Substitutions in an antibody Fv directed at a Dyadobacter DUF4160 protein

The surface covered by this Fv on its target, a DUF4160 domain-containing protein from Dyadobacter, takes in the N-terminus, several strand residues, and loops that carry glutamates. All structures described here are computed, and every change in binding is a prediction, not a measurement.

Target sequence: MPKILEYFGIVFYFYSNDHLPIHVHVSYNEFETVFEIFFEEGKLKEVRLRDVPGIEALPAVQFKEARKVIEAYAEVIVNRWTDFFVLKKKVSIIKITKRL

Starting design: VH: EVQLVQSGAEVKKPGESLKISCKGSGYKNNQLNLGWVRQMPGKGLEWMGMIDTGKDEIRYSPSFQGQVTISADKSITTAYLQWSSLKASDTAMYYCARRYRVMGIILYSPWGQGTLVTVSS VL: DIVMTQTPLSSPVTLGQPASISCRSSQSLLNSDGINVLSWLQQRPGQPPRLLIYKGSSRKSGVPDRFSGSGAGTDFTLKISRVEAEDVGVYYCMQTFQLPYTFGGGTKVEIK

Computed backbone of the complex, before any changes:
Amino acid sequence: MPKILEYFGIVFYFYSNDHLPIHVHVSYNEFETVFEIFFEEGKLKEVRLRDVPGIEALPAVQFKEARKVIEAYAEVIVNRWTDFFVLKKKVSIIKITKRL
Amino acid sequence: EVQLVQSGAEVKKPGESLKISCKGSGYKNNQLNLGWVRQMPGKGLEWMGMIDTGKDEIRYSPSFQGQVTISADKSITTAYLQWSSLKASDTAMYYCARRYRVMGIILYSPWGQGTLVTVSS
Amino acid sequence: DIVMTQTPLSSPVTLGQPASISCRSSQSLLNSDGINVLSWLQQRPGQPPRLLIYKGSSRKSGVPDRFSGSGAGTDFTLKISRVEAEDVGVYYCMQTFQLPYTFGGGTKVEIK
Repeated sequence: MPKILEYFGIVFYFYSNDHLPIHVHVSYNEFETVFEIFFEEGKLKEVRLRDVPGIEALPAVQFKEARKVIEAYAEVIVNRWTDFFVLKKKVSIIKITKRL
Repeated sequence: EVQLVQSGAEVKKPGESLKISCKGSGYKNNQLNLGWVRQMPGKGLEWMGMIDTGKDEIRYSPSFQGQVTISADKSITTAYLQWSSLKASDTAMYYCARRYRVMGIILYSPWGQGTLVTVSS
Repeated sequence: DIVMTQTPLSSPVTLGQPASISCRSSQSLLNSDGINVLSWLQQRPGQPPRLLIYKGSSRKSGVPDRFSGSGAGTDFTLKISRVEAEDVGVYYCMQTFQLPYTFGGGTKVEIK
């Protein structure tokens, strides 16, 4: 599972399978939430919560922060998804050090 | 906040049946995923098995296979541990613990308060 | 079955001094994602266990930073940098790397 972004202790990563829609796993401490990312005509259309049984969802603060990061970095996420799953390239983590 | 509340202490005789419960509350889905753990008096912890109602999966430690039955009632978010014929060696504290995943690994938190089962003649 | 071995069995410690607890597994707990699938639990007298450390070294939210976990593969350590009265209890390592899940035998931490 490659880590792709980090934002003040919030870690964004891809997990094992690569079927559409593009989904990113987001962890903070022992908590995890999965978001689906939808593009239409090359533009971000929607960030949707995926209902996943058996995880403890992000606390409200980290959930909001995670959503902001995904919306701001949506193109980065899609490009890294393509690099990793389609082009079979290694991806490195981007540390976001400034508040959004 | 997730909580697990277990049924009260039991005093039984060998050969009697028993069913103890673990009720979940405060979590956002109705699906139950937890394990059962035995602690014999003055001893350590032993994993007995687990139930995942979302996958309709029950697994037992080999040491407990055939010795106990794990079940659940999804409608009231309650899991059960039961014996058809208790032995004195079943005297122990029994814990349920919520089983969940983060980054693909299994964690047990929180734990119920425990149910003390005493089996004596 | 993975055998988990803890040492020492008992750790009497002067208040404010460090404690160190070892856990060794009969096989590596490092999974294919590079995660050590090892947890540390605390059981205070008369209480259920509670999760302290997961993934070998990550503190659960709300756990004081005087608790730290280290190690990898088969050899893990829990340290308490300055033992407080509330830290008295039995500490267990637990693997959830493979079924059946197993615990170490426990280490009792007590104030001398």

Numbering is sequential along each chain, and binder residues are marked VH or VL. In the starting model, target Glu30 lies among VH Tyr100, VH Val102, VL Tyr54, VL Ser61 and VL Lys60, the last forming a salt bridge with it. VH Arg98 pairs with target Glu56, while VH Met103 rests against target Met1, Tyr13 and Ser27.

The first candidate, VH T53S/VL Y101N, has higher predicted affinity than the starting design. Neither position, in CDR-H2 and CDR-L3 respectively, makes a persistent contact with the target before or after, so contacts do not explain the gain. Both substitutions are carried forward.

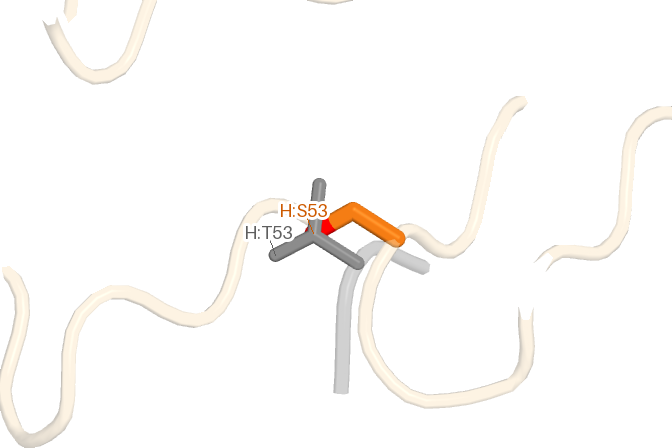
VH T53S, with no target residue near enough to draw; close-ups show the old side chain in gray, the new in orange and target residues in blue. Only one of the repeated predictions is pictured each time, with dashes for its possible hydrogen bonds; a bond that most other predictions lack is treated as absent in the text.

With VL Y54R/S61I, predicted affinity is far lower than for the best design so far. The original tyrosine and serine both hydrogen-bond to target Asn29 and Glu30. Isoleucine lacks serine's hydroxyl and arginine lacks the ring, but the complex cannot be modelled reliably, and the cause remains open. The pair is dropped.

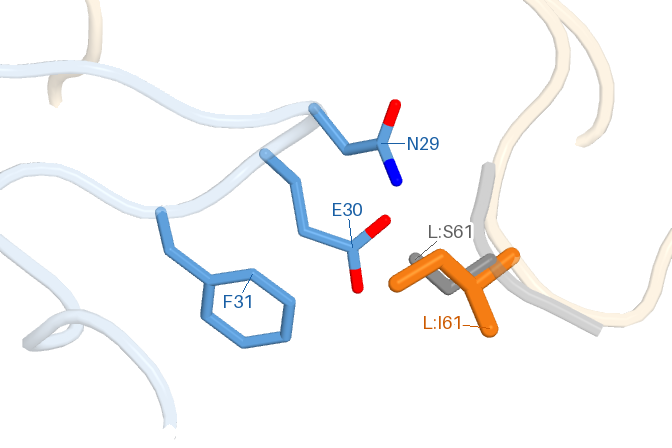
VL S61I beside target Asn29, Glu30 and Phe31.

VH L107F, in CDR-H3, lowers predicted affinity sharply and is discarded. The leucine only grazes target Glu30. A rigid ring may crowd this region, although no dependable binding geometry emerges to confirm that.

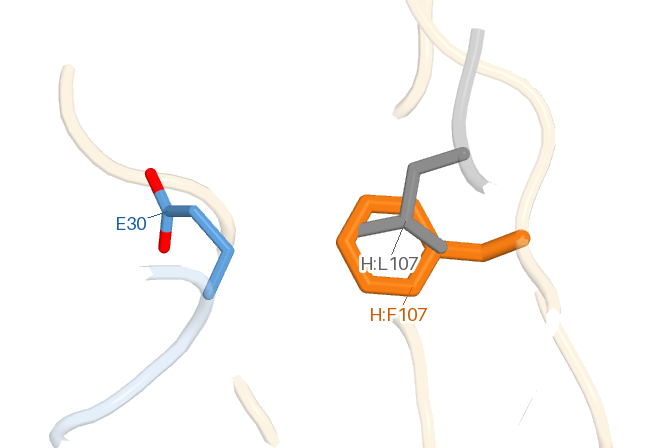
VH L107F near target Glu30.

The candidate VH V102Y/VL S61I has much lower predicted affinity and is set aside. Valine and serine both contact target Glu30, and after their replacement the placement of the Fv is uncertain. Added bulk or the loss of serine's hydrogen bonding could be responsible.

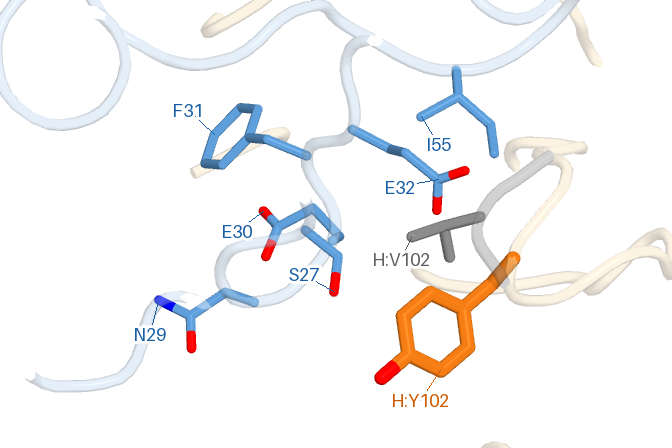
VH V102Y with target Ser27, Asn29 to Glu32, and Ile55.

VH K28R leaves predicted affinity essentially unchanged. Either side chain at this CDR-H1 position makes only marginal contact with target Asp51, as suits a charge-preserving exchange at the rim of the interface. Lysine stays.

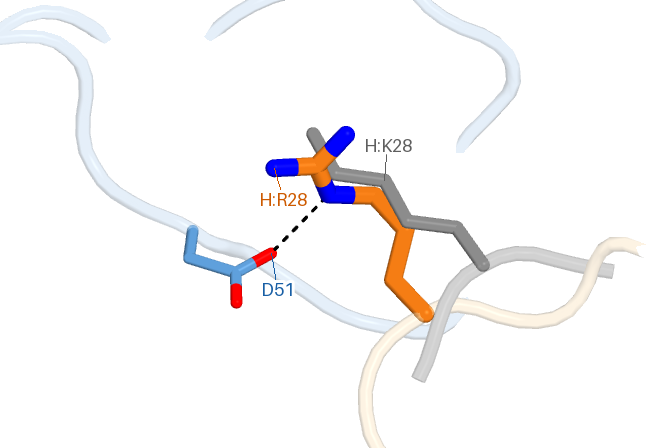
VH K28R near target Asp51.

For VH G54Y/VL Y54F, predicted affinity is far higher. The new CDR-H2 tyrosine lies against target Pro53, where glycine had no lasting contact; aromatic rings often pack well on proline. The VL framework phenylalanine gives up tyrosine's hydrogen bonding to the backbone of target Asn29 and Glu30 but still rests on both. VH Arg101 also gains a hydrogen bond to the target Pro53 backbone. This comparison cannot divide the credit, and both substitutions enter the best design so far.

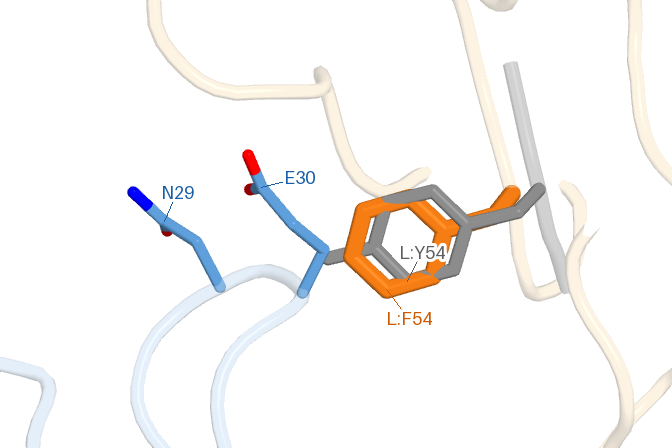
VL Y54F beside target Asn29 and Glu30.

VH Y100F raises predicted affinity and is retained. Both rings lie against target Glu30 and Glu56, and elsewhere VH Met103 loses its contact with target Ser27, so no added contact explains the gain. Possibly the hydroxyl costs more to remove from water than it recovers at the interface.

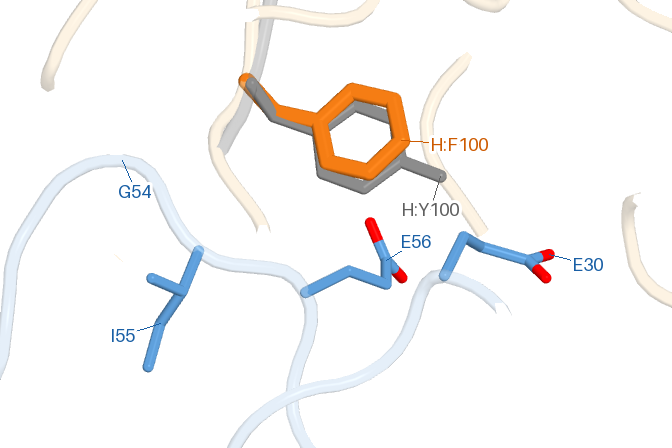
VH Y100F with target Glu30, Gly54, Ile55 and Glu56.

Combining VH N29H/G104L makes no appreciable difference to predicted affinity. VH position 29 has no stable target contact in either form. Leucine reaches target Met1 and Tyr15, whereas glycine only brushes Tyr15, and VH Arg101 now meets target Ile55. The extra packing brings no evident net benefit, and neither substitution is kept.

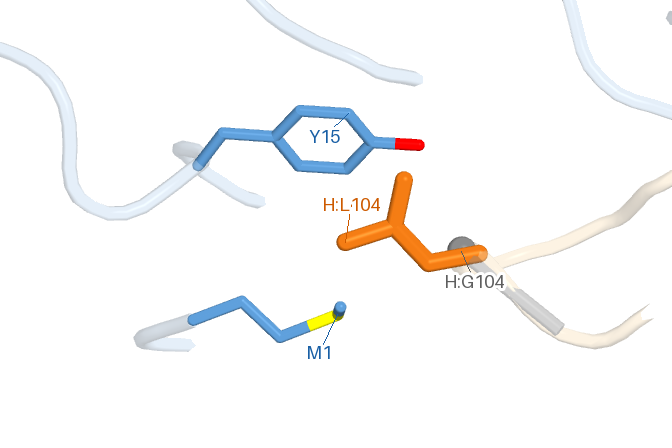
VH G104L beside target Met1 and Tyr15.

Predicted affinity is lower with VH R101N/VL R59A, which is not adopted. Asparagine preserves the main-chain hydrogen bond to target Gly54 and also bonds to that backbone through its side chain, but arginine's bond to target Pro53 disappears. VL position 59 stays at the fringe of target Asn29. The lost bond may matter, as may removing positive charges near an acidic surface.

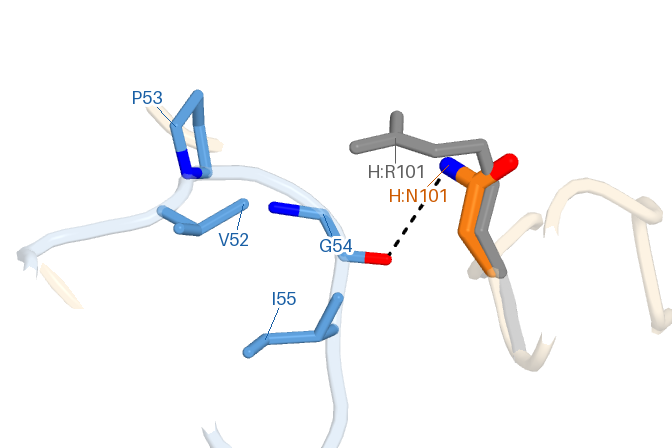
VH R101N along target Val52, Pro53, Gly54 and Ile55.

VH F100H/G104L gives lower predicted affinity and is rejected. Histidine keeps phenylalanine's contact with target Glu30 but not with Glu56. The new leucine again meets target Met1 and Tyr15, and VH Leu107 settles against target Glu30. Since VH G104L was part of a neutral pair earlier, histidine is the likelier cause, though it is not tested alone.

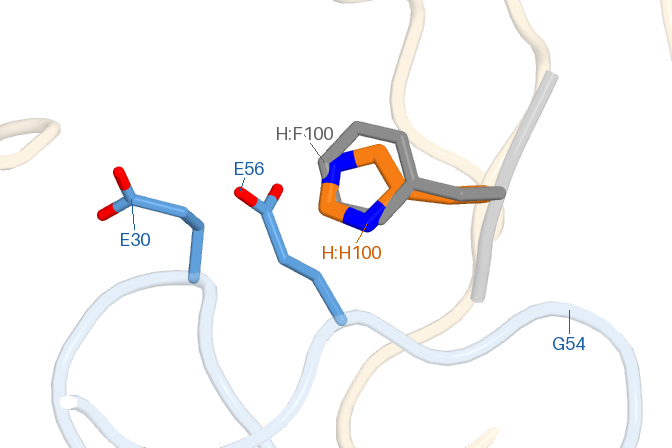
VH F100H with target Glu30, Gly54 and Glu56.

Introducing VH Y54W/VL K60R lowers predicted affinity. Tryptophan rests on target Pro53 as tyrosine does, and arginine keeps lysine's salt bridge to target Glu30 while adding one to Glu56. VH Arg98 and VH Met103 also gain packing, against target Glu56 and Ser27 respectively. These contacts do not account for the decline, and tyrosine and lysine remain.

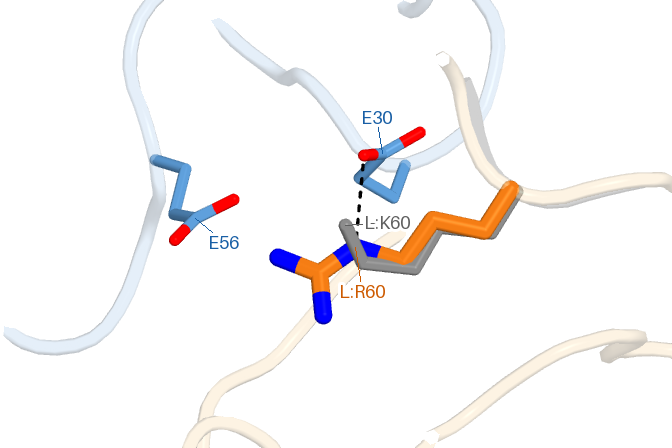
VL K60R with target Glu30 and Glu56.

For VH N33W/V102L, predicted affinity is far lower. Tryptophan reaches target Gly54 from a CDR-H1 position that had no consistent contact, and leucine touches target Glu30 as valine does. The larger side chains may strain the fit, but the contacts reveal no clear defect. Neither is carried forward.

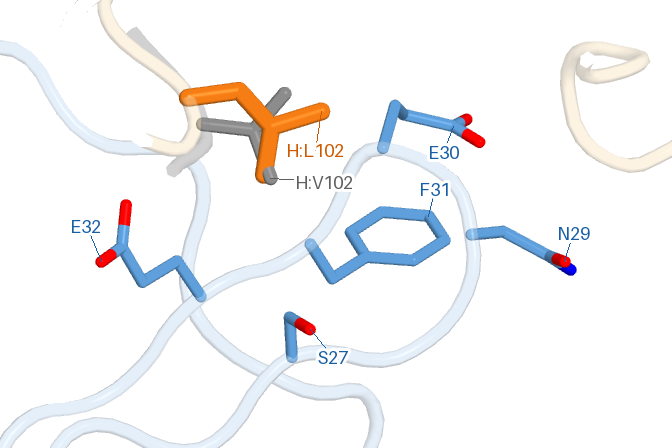
VH V102L with target Ser27 and Asn29 to Glu32.

The reversion VL F54Y has lower predicted affinity than the best design so far. Tyrosine regains its hydrogen bonding to the backbone of target Asn29 and Glu30 but loses phenylalanine's packing against Asn29. This single substitution isolates a preference for phenylalanine, which stays; the hydrogen bonding may not repay the cost of burying a hydroxyl.

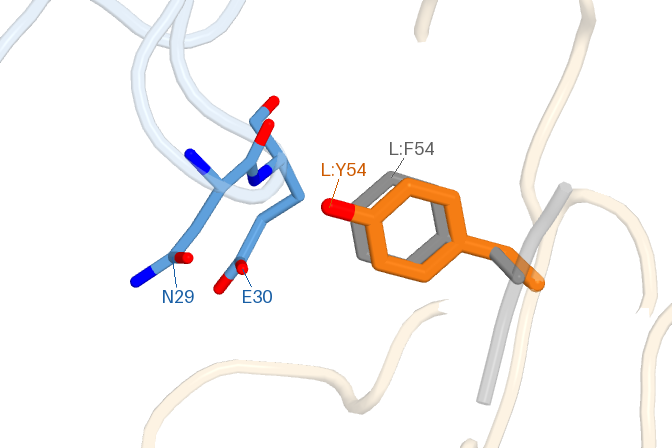
VL F54Y beside target Asn29 and Glu30.

VH F100R/VL F54Y lowers predicted affinity greatly and is discarded. Arginine retains the packing against target Glu30 and Glu56, adding a hydrogen bond to the backbone of the former and a salt bridge with the latter. Tyrosine behaves as in the preceding candidate. Meanwhile VH Arg101 loses its bond to target Pro53, and VL Ser61 its contact with target Phe31. The drop exceeds that for the reversion alone, suggesting that arginine is a poor replacement for the ring despite its complementary charge.

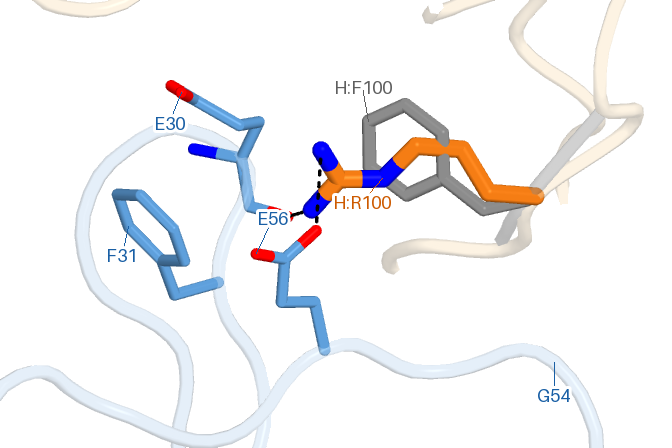
VH F100R with target Glu30, Phe31, Gly54 and Glu56.

With VH V102R alone, predicted affinity is much lower. Arginine maintains valine's contact with target Glu30 and adds hydrogen bonds to target Ser27 and the Asn29 backbone, but neighbouring VH Arg101 loses its bond to target Pro53. Valine is kept. Together with the tyrosine and leucine candidates, this suggests that the site has little room for a larger side chain.

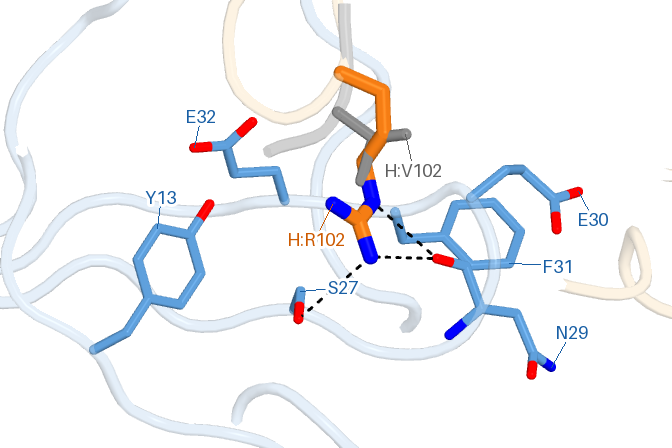
VH V102R with target Tyr13, Ser27 and Asn29 to Glu32.

The best design overall carries VH T53S/G54Y/Y100F and VL Y54F/Y101N. Its predicted affinity is far higher than that of the starting design, and its interface is modelled with confidence.

Final design: VH: EVQLVQSGAEVKKPGESLKISCKGSGYKNNQLNLGWVRQMPGKGLEWMGMIDSYKDEIRYSPSFQGQVTISADKSITTAYLQWSSLKASDTAMYYCARRFRVMGIILYSPWGQGTLVTVSS VL: DIVMTQTPLSSPVTLGQPASISCRSSQSLLNSDGINVLSWLQQRPGQPPRLLIFKGSSRKSGVPDRFSGSGAGTDFTLKISRVEAEDVGVYYCMQTFQLPNTFGGGTKVEIK

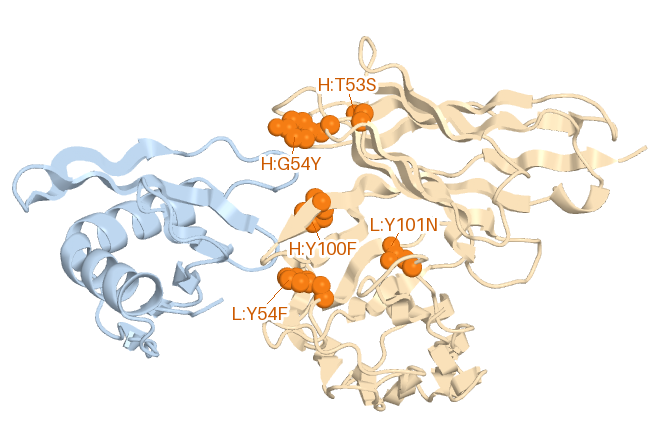
The final complex, with the target in pale blue, the binder in pale orange and side chains that differ from the start as orange spheres.

The predictions favor a binder that surrounds target Glu30 with closely fitting nonpolar side chains: phenylalanine at VH 100 and VL 54, and a compact valine at VH 102. In the favored model, VL Lys60 and VH Arg98 supply positive charge for target Glu30 and Glu56 respectively, and the small VL Ser61 hydrogen-bonds to Glu30 through its backbone. VH Tyr54 offers a ring to target Pro53, while VH Arg101 holds the backbone of target Pro53 and Gly54. VH Met103 provides hydrophobic packing against target Met1 and Tyr13, with VL Asp33 and VL Ile35 also meeting Met1.

The predictions disfavor larger residues at VH 102, phenylalanine at VH 107, polar or charged replacements at VH 100 and VL 54, and, on the evidence of paired substitutions only, isoleucine at VL 61. Extra hydrogen bonds or salt bridges to this acidic surface do not by themselves ensure higher predicted affinity.